The starting design is a nanobody (VHH) that lies across two helices and the adjoining loops and strands of an NAD(P)-binding domain-containing protein from Sordariomycetes. The structures and all effects on binding come from a prediction model's assessment of the interface, not from measurement.

Target: MSTVLVAGGTGSIGRAIVEALVEQGKFKVTVLGRKSNAELEERLGARVIATDYGTVDGLVSILEENKVDTVISALGGLAPPDAEKALIHAAEASSVTRRFIPSVFGVKYRPEYA

Starting nanobody: QVQLVESGGGLVQAGGSLRLSCAASGSIPRIFVMGWYRQAPGKQRELVAAINSKSVINYADSVKGRFTLSRDNAKNTVYLQMNSLKPEDTAVYYCNVHSDKDYWGQGTQVTVSS

Predicted structure:
Amino acid sequence: MSTVLVAGGTGSIGRAIVEALVEQGKFKVTVLGRKSNAELEERLGARVIATDYGTVDGLVSILEENKVDTVISALGGLAPPDAEKALIHAAEASSVTRRFIPSVFGVKYRPEYA
Amino acid sequence: QVQLVESGGGLVQAGGSLRLSCAASGSIPRIFVMGWYRQAPGKQRELVAAINSKSVINYADSVKGRFTLSRDNAKNTVYLQMNSLKPEDTAVYYCNVHSDKDYWGQGTQVTVSS
Repeated sequence: MSTVLVAGGTGSIGRAIVEALVEQGKFKVTVLGRKSNAELEERLGARVIATDYGTVDGLVSILEENKVDTVISALGGLAPPDAEKALIHAAEASSVTRRFIPSVFGVKYRPEYA
Repeated sequence: QVQLVESGGGLVQAGGSLRLSCAASGSIPRIFVMGWYRQAPGKQRELVAAINSKSVINYADSVKGRFTLSRDNAKNTVYLQMNSLKPEDTAVYYCNVHSDKDYWGQGTQVTVSS
């Protein structure tokens, strides 16, 4: 089974993505968020790794140690500045990560994207 | 550390049934996916069936309708009921627990004779 990591997976949009992936049962799902606790993990059915997105190297370590094939970004306006940029760099540097899906939030508001 | 013990493999005629068991022990993670993979000689290891922490079960298309995965949470044990066995099901069956890493059993041989 492929491992999918959802960054911002504890926020409203990210949680919906996590819940949909877990309900399909076809993926190993890992979540990045600001905090982790047992009740949140049990509700989601997925591990939550706490991160501040502080360094590219720290993010690379998370991706490689968890064998993350695909990163989905659900980072929103409450994410630290440059968090998605750092995550993109980490996904590019990761030896195991093959795919990055950027934040879909902007795509929903721009009909000219087809 | 997680230890996995498989049992229930053997030789069976085509059309027959076998039941595999895998018991997990040690420091078992709170959130994990557990199930079975198989590997025939000269082929890559492939998913057979897995169950996640929300009790969602994923079956390989080749076994759907013939195999049933179940779990006894009190014993941290999964069972694979294999019915209508075919020679193509001949493989080493490996128990797997996936969380922060993958844990594997030693494997149990299933041989289906025509």

Numbering is sequential along each chain, with no antibody scheme. In CDR1, R30 forms a salt bridge with target E41, and I31 rests on target E41, G45 and A46. In CDR2, N52 and K54 hydrogen-bond to the target backbone, while V56 and N58 cover target E23, G25 and K26. H98 and D102 in CDR3 meet target K28, and framework residues Y37 and L47 contact target M1. Each trial makes substitutions in the best nanobody so far, called the parent.

Trial 1, V33W in CDR1, scores far below the parent. The valine only grazes target M1, and with tryptophan the nanobody cannot be placed reliably. The larger ring may be hard to accommodate in this particular sequence, so the valine stays.

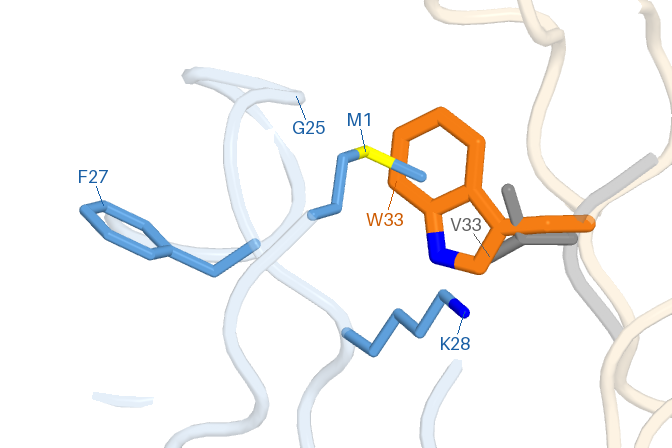
V33W beside target M1, G25, F27 and K28, with the old side chain gray, the new one orange and target residues blue. The close-ups each come from a single predicted structure, whose polar contacts are dashed; a bond that most other predictions lack is treated as absent in the text.

Trial 2 is S53D/S99R, which is predicted to bind more tightly and becomes the parent. In CDR2, the previously unengaged position 53 now touches target G45. In CDR3, S99 only brushes target R47, whereas R99 forms a salt bridge with target E41, despite lying near the positive R47. CDR1 also shifts, with F32 settling onto target E41 and G45 as I31 loses contacts. Neither substitution can be credited alone.

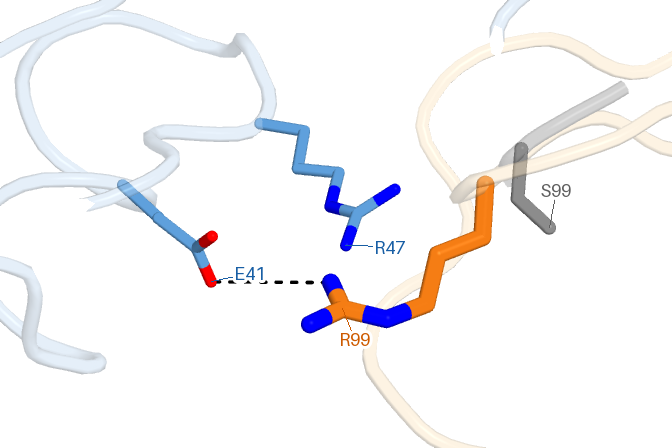
S99R with target E41 and R47.

In trial 3, R30G/F32H scores far below the parent. Binder R30 loses its contact with target E42, and F32 its seat on target E41, G45, A46 and R47. Neither replacement finds a lasting partner. Binder I31 moves onto the vacated patch but apparently cannot compensate.

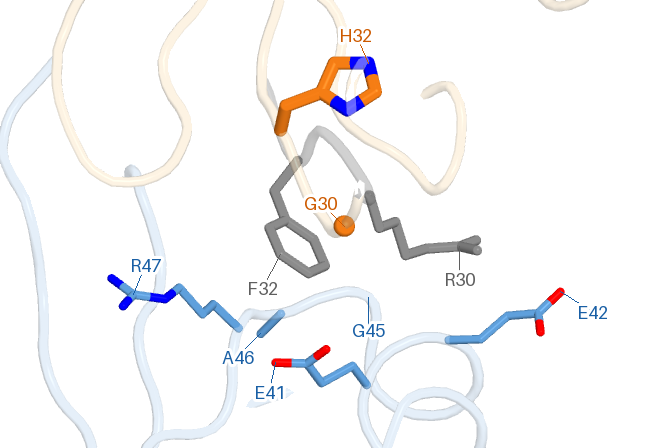
R30G/F32H with target E41, E42, G45, A46 and R47.

Trial 4, F32N alone, is predicted to bind much more weakly, and no reliable binding mode emerges. Target G45 and A46 offer a surface with little side-chain relief, which probably suits a flat, nonpolar ring better than a small polar amide.

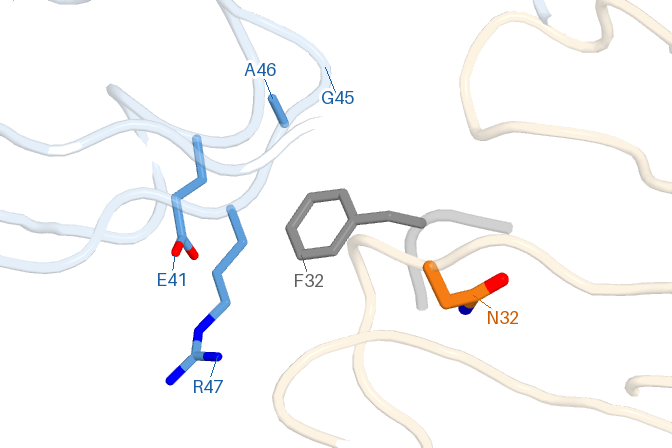
F32N with target E41, G45, A46 and R47.

Trial 5, V33I/D53S, scores above the parent and replaces it. Isoleucine lies against target M1 and K28, which valine hardly reaches. The restored S53 eases away from target G45, and binder R30 regains its salt bridge with target E41. Added nonpolar contact and the removal of an acid near an acidic helix are both plausible contributors.

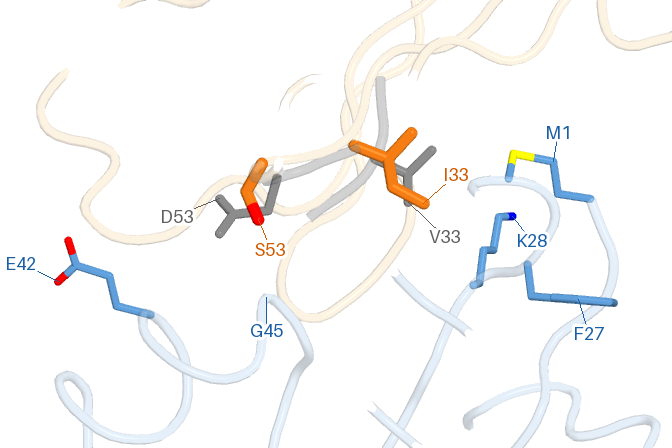
V33I/D53S with target M1, F27, K28, E42 and G45.

With V56L/R99G in trial 6, predicted binding is weaker. L56 keeps valine's contact with target E23 but loses target G25. Position 99 by now only skims target R47, with either residue, yet binder R30 and F32 both lose packing against target E41. Either a poorer fit at 56 or a more flexible CDR3 could be responsible.

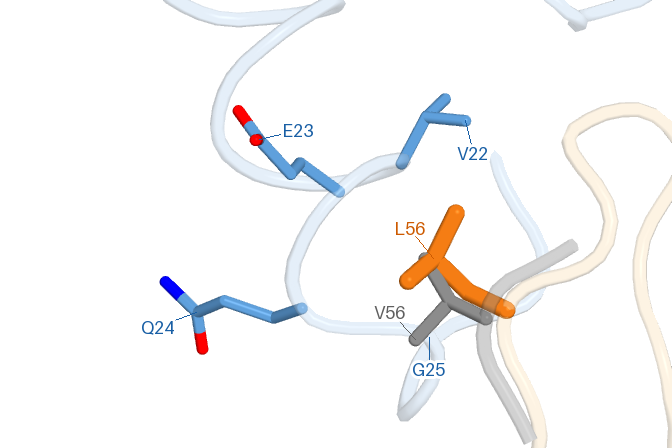
V56L with target V22, E23, Q24 and G25.

Trial 7 makes D102N and scores far below the parent. Aspartate forms a salt bridge with target K28, while the similarly sized but neutral asparagine leaves the complex without a dependable pose. That points to the charge as the important feature.

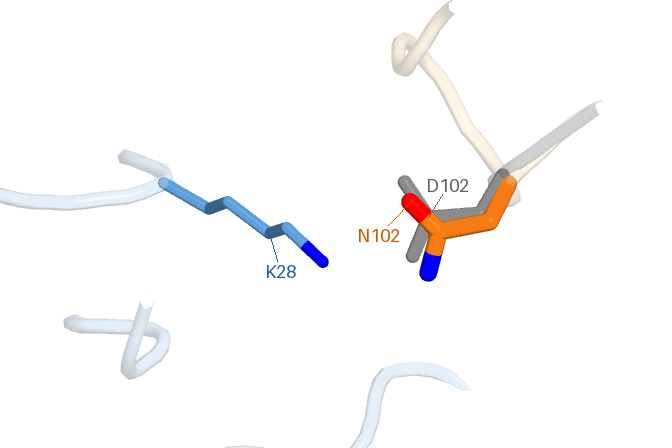
D102N laid onto the parent's pose, next to target K28.

Trial 8, K54R/D102G, is predicted to bind far more weakly. In the parent, K54 rests on target V22 and hydrogen-bonds to the backbone of target E42 and R43, at a helix end where exposed carbonyls suit a positive group. The variant cannot be placed with confidence, but since it also removes the acid at 102, the arginine's effect is unknown.

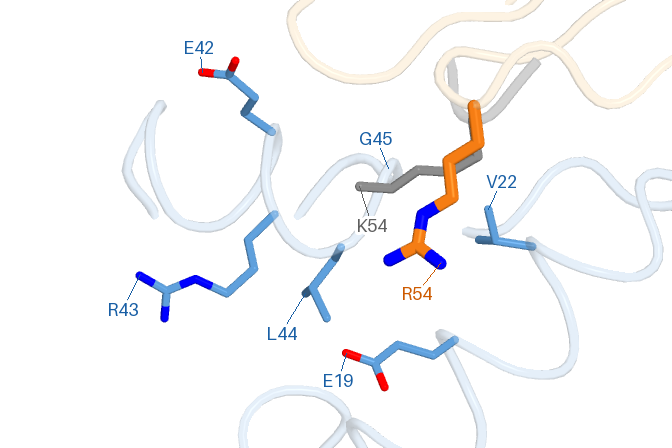
K54R laid onto the parent's pose, near target V22, E42, R43 and G45.

In trial 9, S53D/N58D scores far below the parent. D58 adds a salt bridge to its existing contact with target K26, and D53 closes on target G45. However, binder R30 loses its hold on target A38 and E41, reversing the gain seen in trial 5. The new ion pair seems not to cover the costs of the combined change.

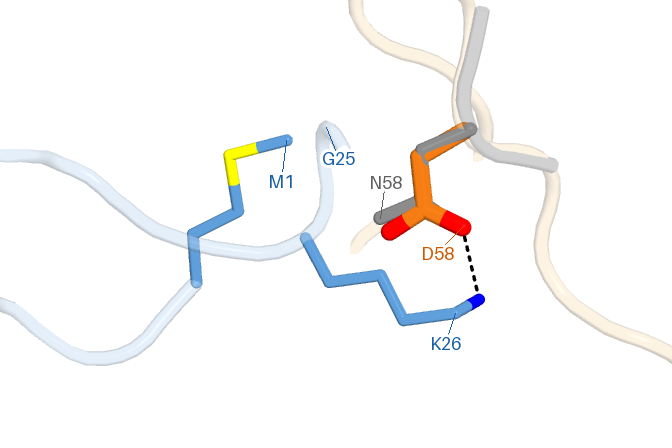
N58D with target M1, G25 and K26.

Trial 10 pairs V56A/D100L, and predicted binding is much weaker, with no trustworthy pose. In the parent, V56 covers target E23 and G25, and D100 has a backbone hydrogen bond to target R47. Alanine offers less surface and leucine may reshape CDR3, but the two effects cannot be separated.

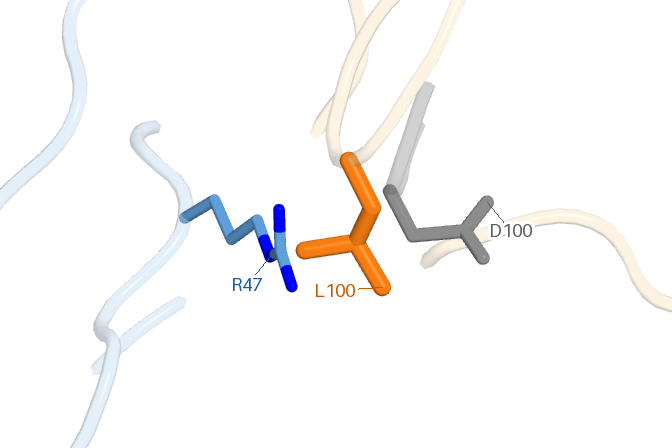
D100L laid onto the parent's pose, next to target R47.

Trial 11, P29R in CDR1, scores above the parent and is carried forward. Neither proline nor arginine makes a persistent contact with the target in this comparison, so the contacts do not explain the gain.

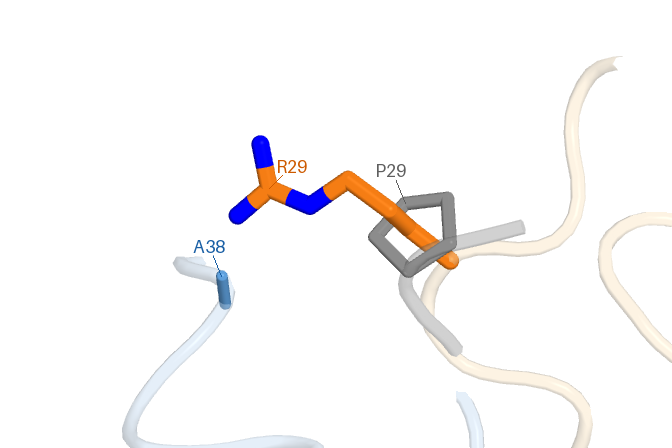
P29R with target A38.

F32Y/V56G, in trial 12, is predicted to bind far more weakly. Tyrosine stays on target G45, A46 and R47 but loses E41, and glycine hardly reaches target E23 and G25. Both CDR1 and CDR2 give up contact, and either loss could matter.

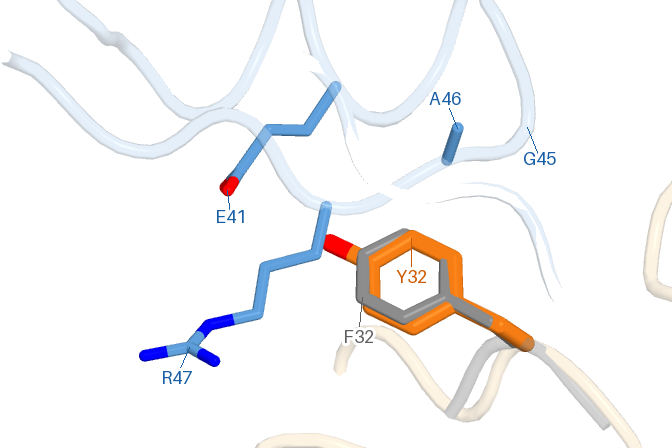
F32Y with target E41, G45, A46 and R47.

Trial 13, V56I, scores about level with the parent, which is retained. Isoleucine covers target E23 and G25 just as valine does, so the extra carbon appears to add nothing useful.

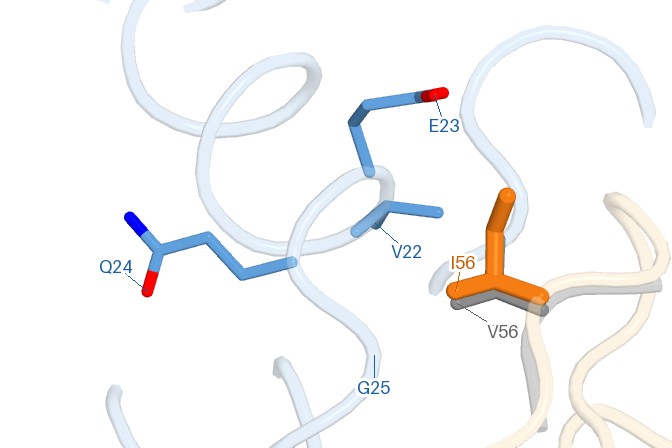
V56I with target V22, E23, Q24 and G25.

In trial 14, D100P scores far below the parent. The backbone hydrogen bond to target R47 gives way to simple packing. Proline has no amide hydrogen and restricts the backbone, either of which could disrupt this bond.

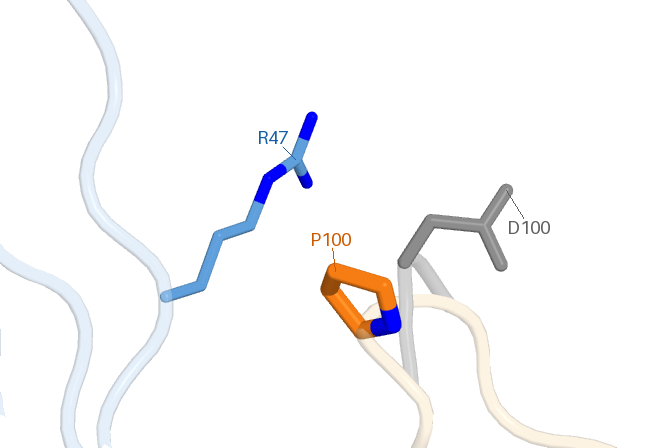
D100P with target R47.

Trial 15, D102E, is predicted to bind more weakly. Glutamate keeps the salt bridge with target K28 and also lies against that lysine, so no lost contact explains the result. The shorter aspartate may simply hold the charge in a better position.

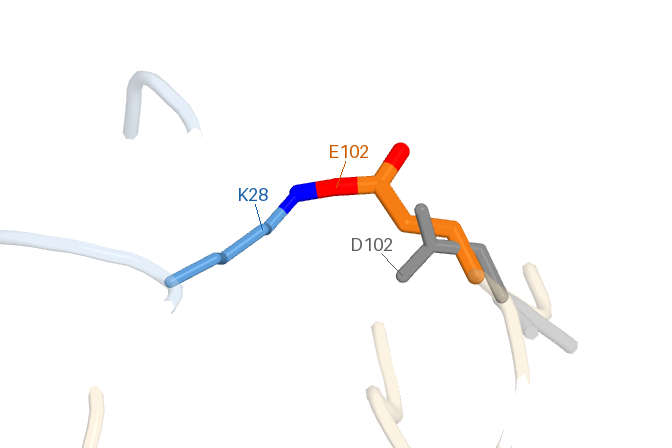
D102E with target K28.

Trial 16 is K54H/D102A, which scores far below the parent and has no well-defined pose. Alanine cannot pair with target K28, and histidine probably lacks lysine's reach to the backbone of target E42 and R43. Given trial 7, losing the acid could be enough by itself.

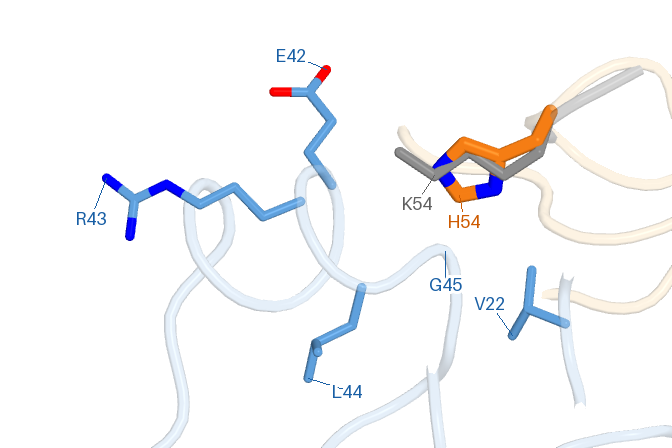
K54H laid onto the parent's pose, near target V22, E42, R43 and G45.

R29Q in trial 17 leaves predicted binding about unchanged, and the arginine stays. Neither side chain holds on to the target here, though binder N58 picks up a contact with target M1. This suggests that trial 11 owes more to removing proline than to adding a charge.

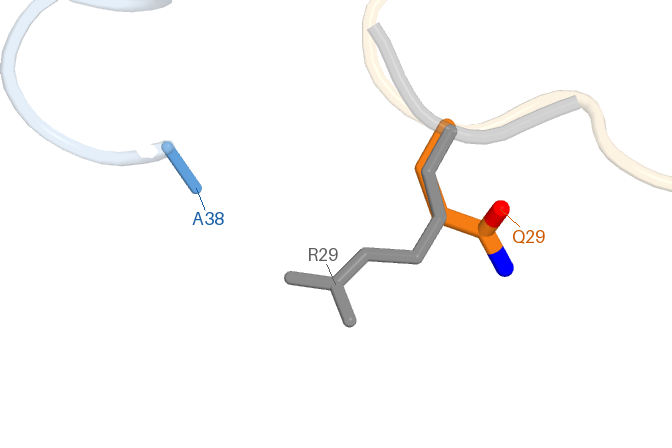
R29Q with target A38.

Trial 18, V56T, scores on a par with the parent and is not adopted. Threonine keeps the contact with target G25 and trades packing against target E23 for a hydrogen bond to its backbone. Valine, isoleucine and threonine are all beta-branched, so shape may count for more here than polarity.

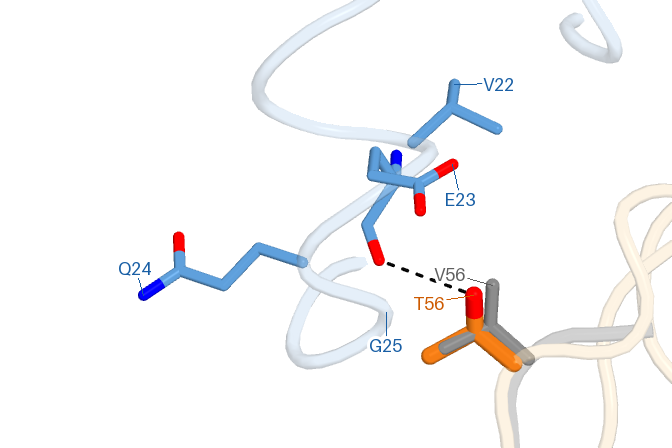
V56T with target V22, E23, Q24 and G25.

Trial 19, I33W, is predicted to bind more tightly and becomes the parent. Tryptophan keeps isoleucine's contacts with target M1 and K28, extends over target G25 and F27, and hydrogen-bonds to the F27 backbone. Binder N58 gains a hydrogen bond to the target G25 backbone, although framework K64 now sits near the like-charged target K26. The same tryptophan scores far below the parent in trial 1. The two variants differ only by P29R and S99R, so one or both presumably let the loops accommodate the ring.

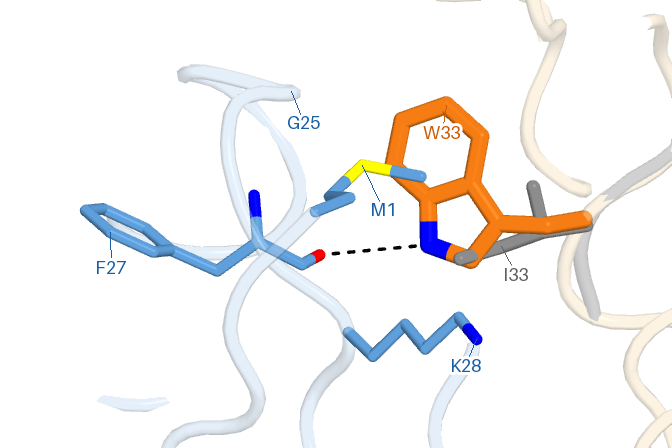
I33W with target M1, G25, F27 and K28.

The best design overall is the one from trial 19. It carries P29R/V33W/S99R relative to the start, scores far above it, and has a confidently predicted interface in which binder R29 also forms a salt bridge with target E42.

Final nanobody: QVQLVESGGGLVQAGGSLRLSCAASGSIRRIFWMGWYRQAPGKQRELVAAINSKSVINYADSVKGRFTLSRDNAKNTVYLQMNSLKPEDTAVYYCNVHRDKDYWGQGTQVTVSS

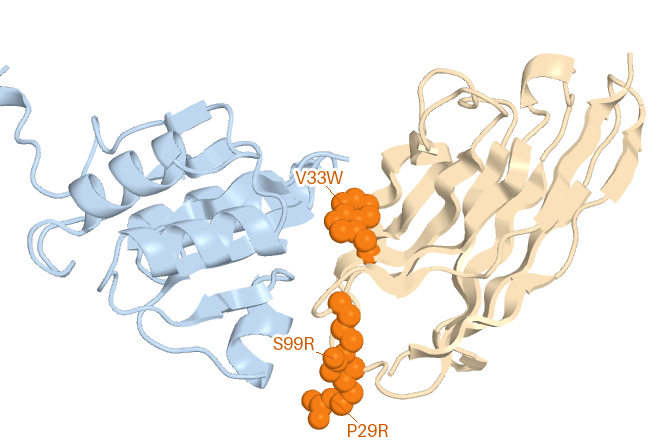
The whole final complex, with the target pale blue, the binder pale orange and the side chains that differ from the start as orange spheres.

Against this target, the predictions favor aromatic residues in CDR1: phenylalanine at 32 over target E41, G45, A46 and R47, and tryptophan at 33 against target M1, G25, F27 and K28. The tryptophan is favored only in the background carrying R29 and R99. Around this core, keep R30 paired with target E41, a beta-branched residue at 56, and aspartate at 102 facing target K28, where even glutamate falls short. N52, K54 and N58 supply hydrogen bonds to the target backbone, though none is tested alone. Position 29 accepts arginine or glutamine.

The predictions argue against a small polar residue at 32, proline at 100 and loss of the charge at 102. They also disfavor adding acids at 53 and 58 together, even though that creates a salt bridge.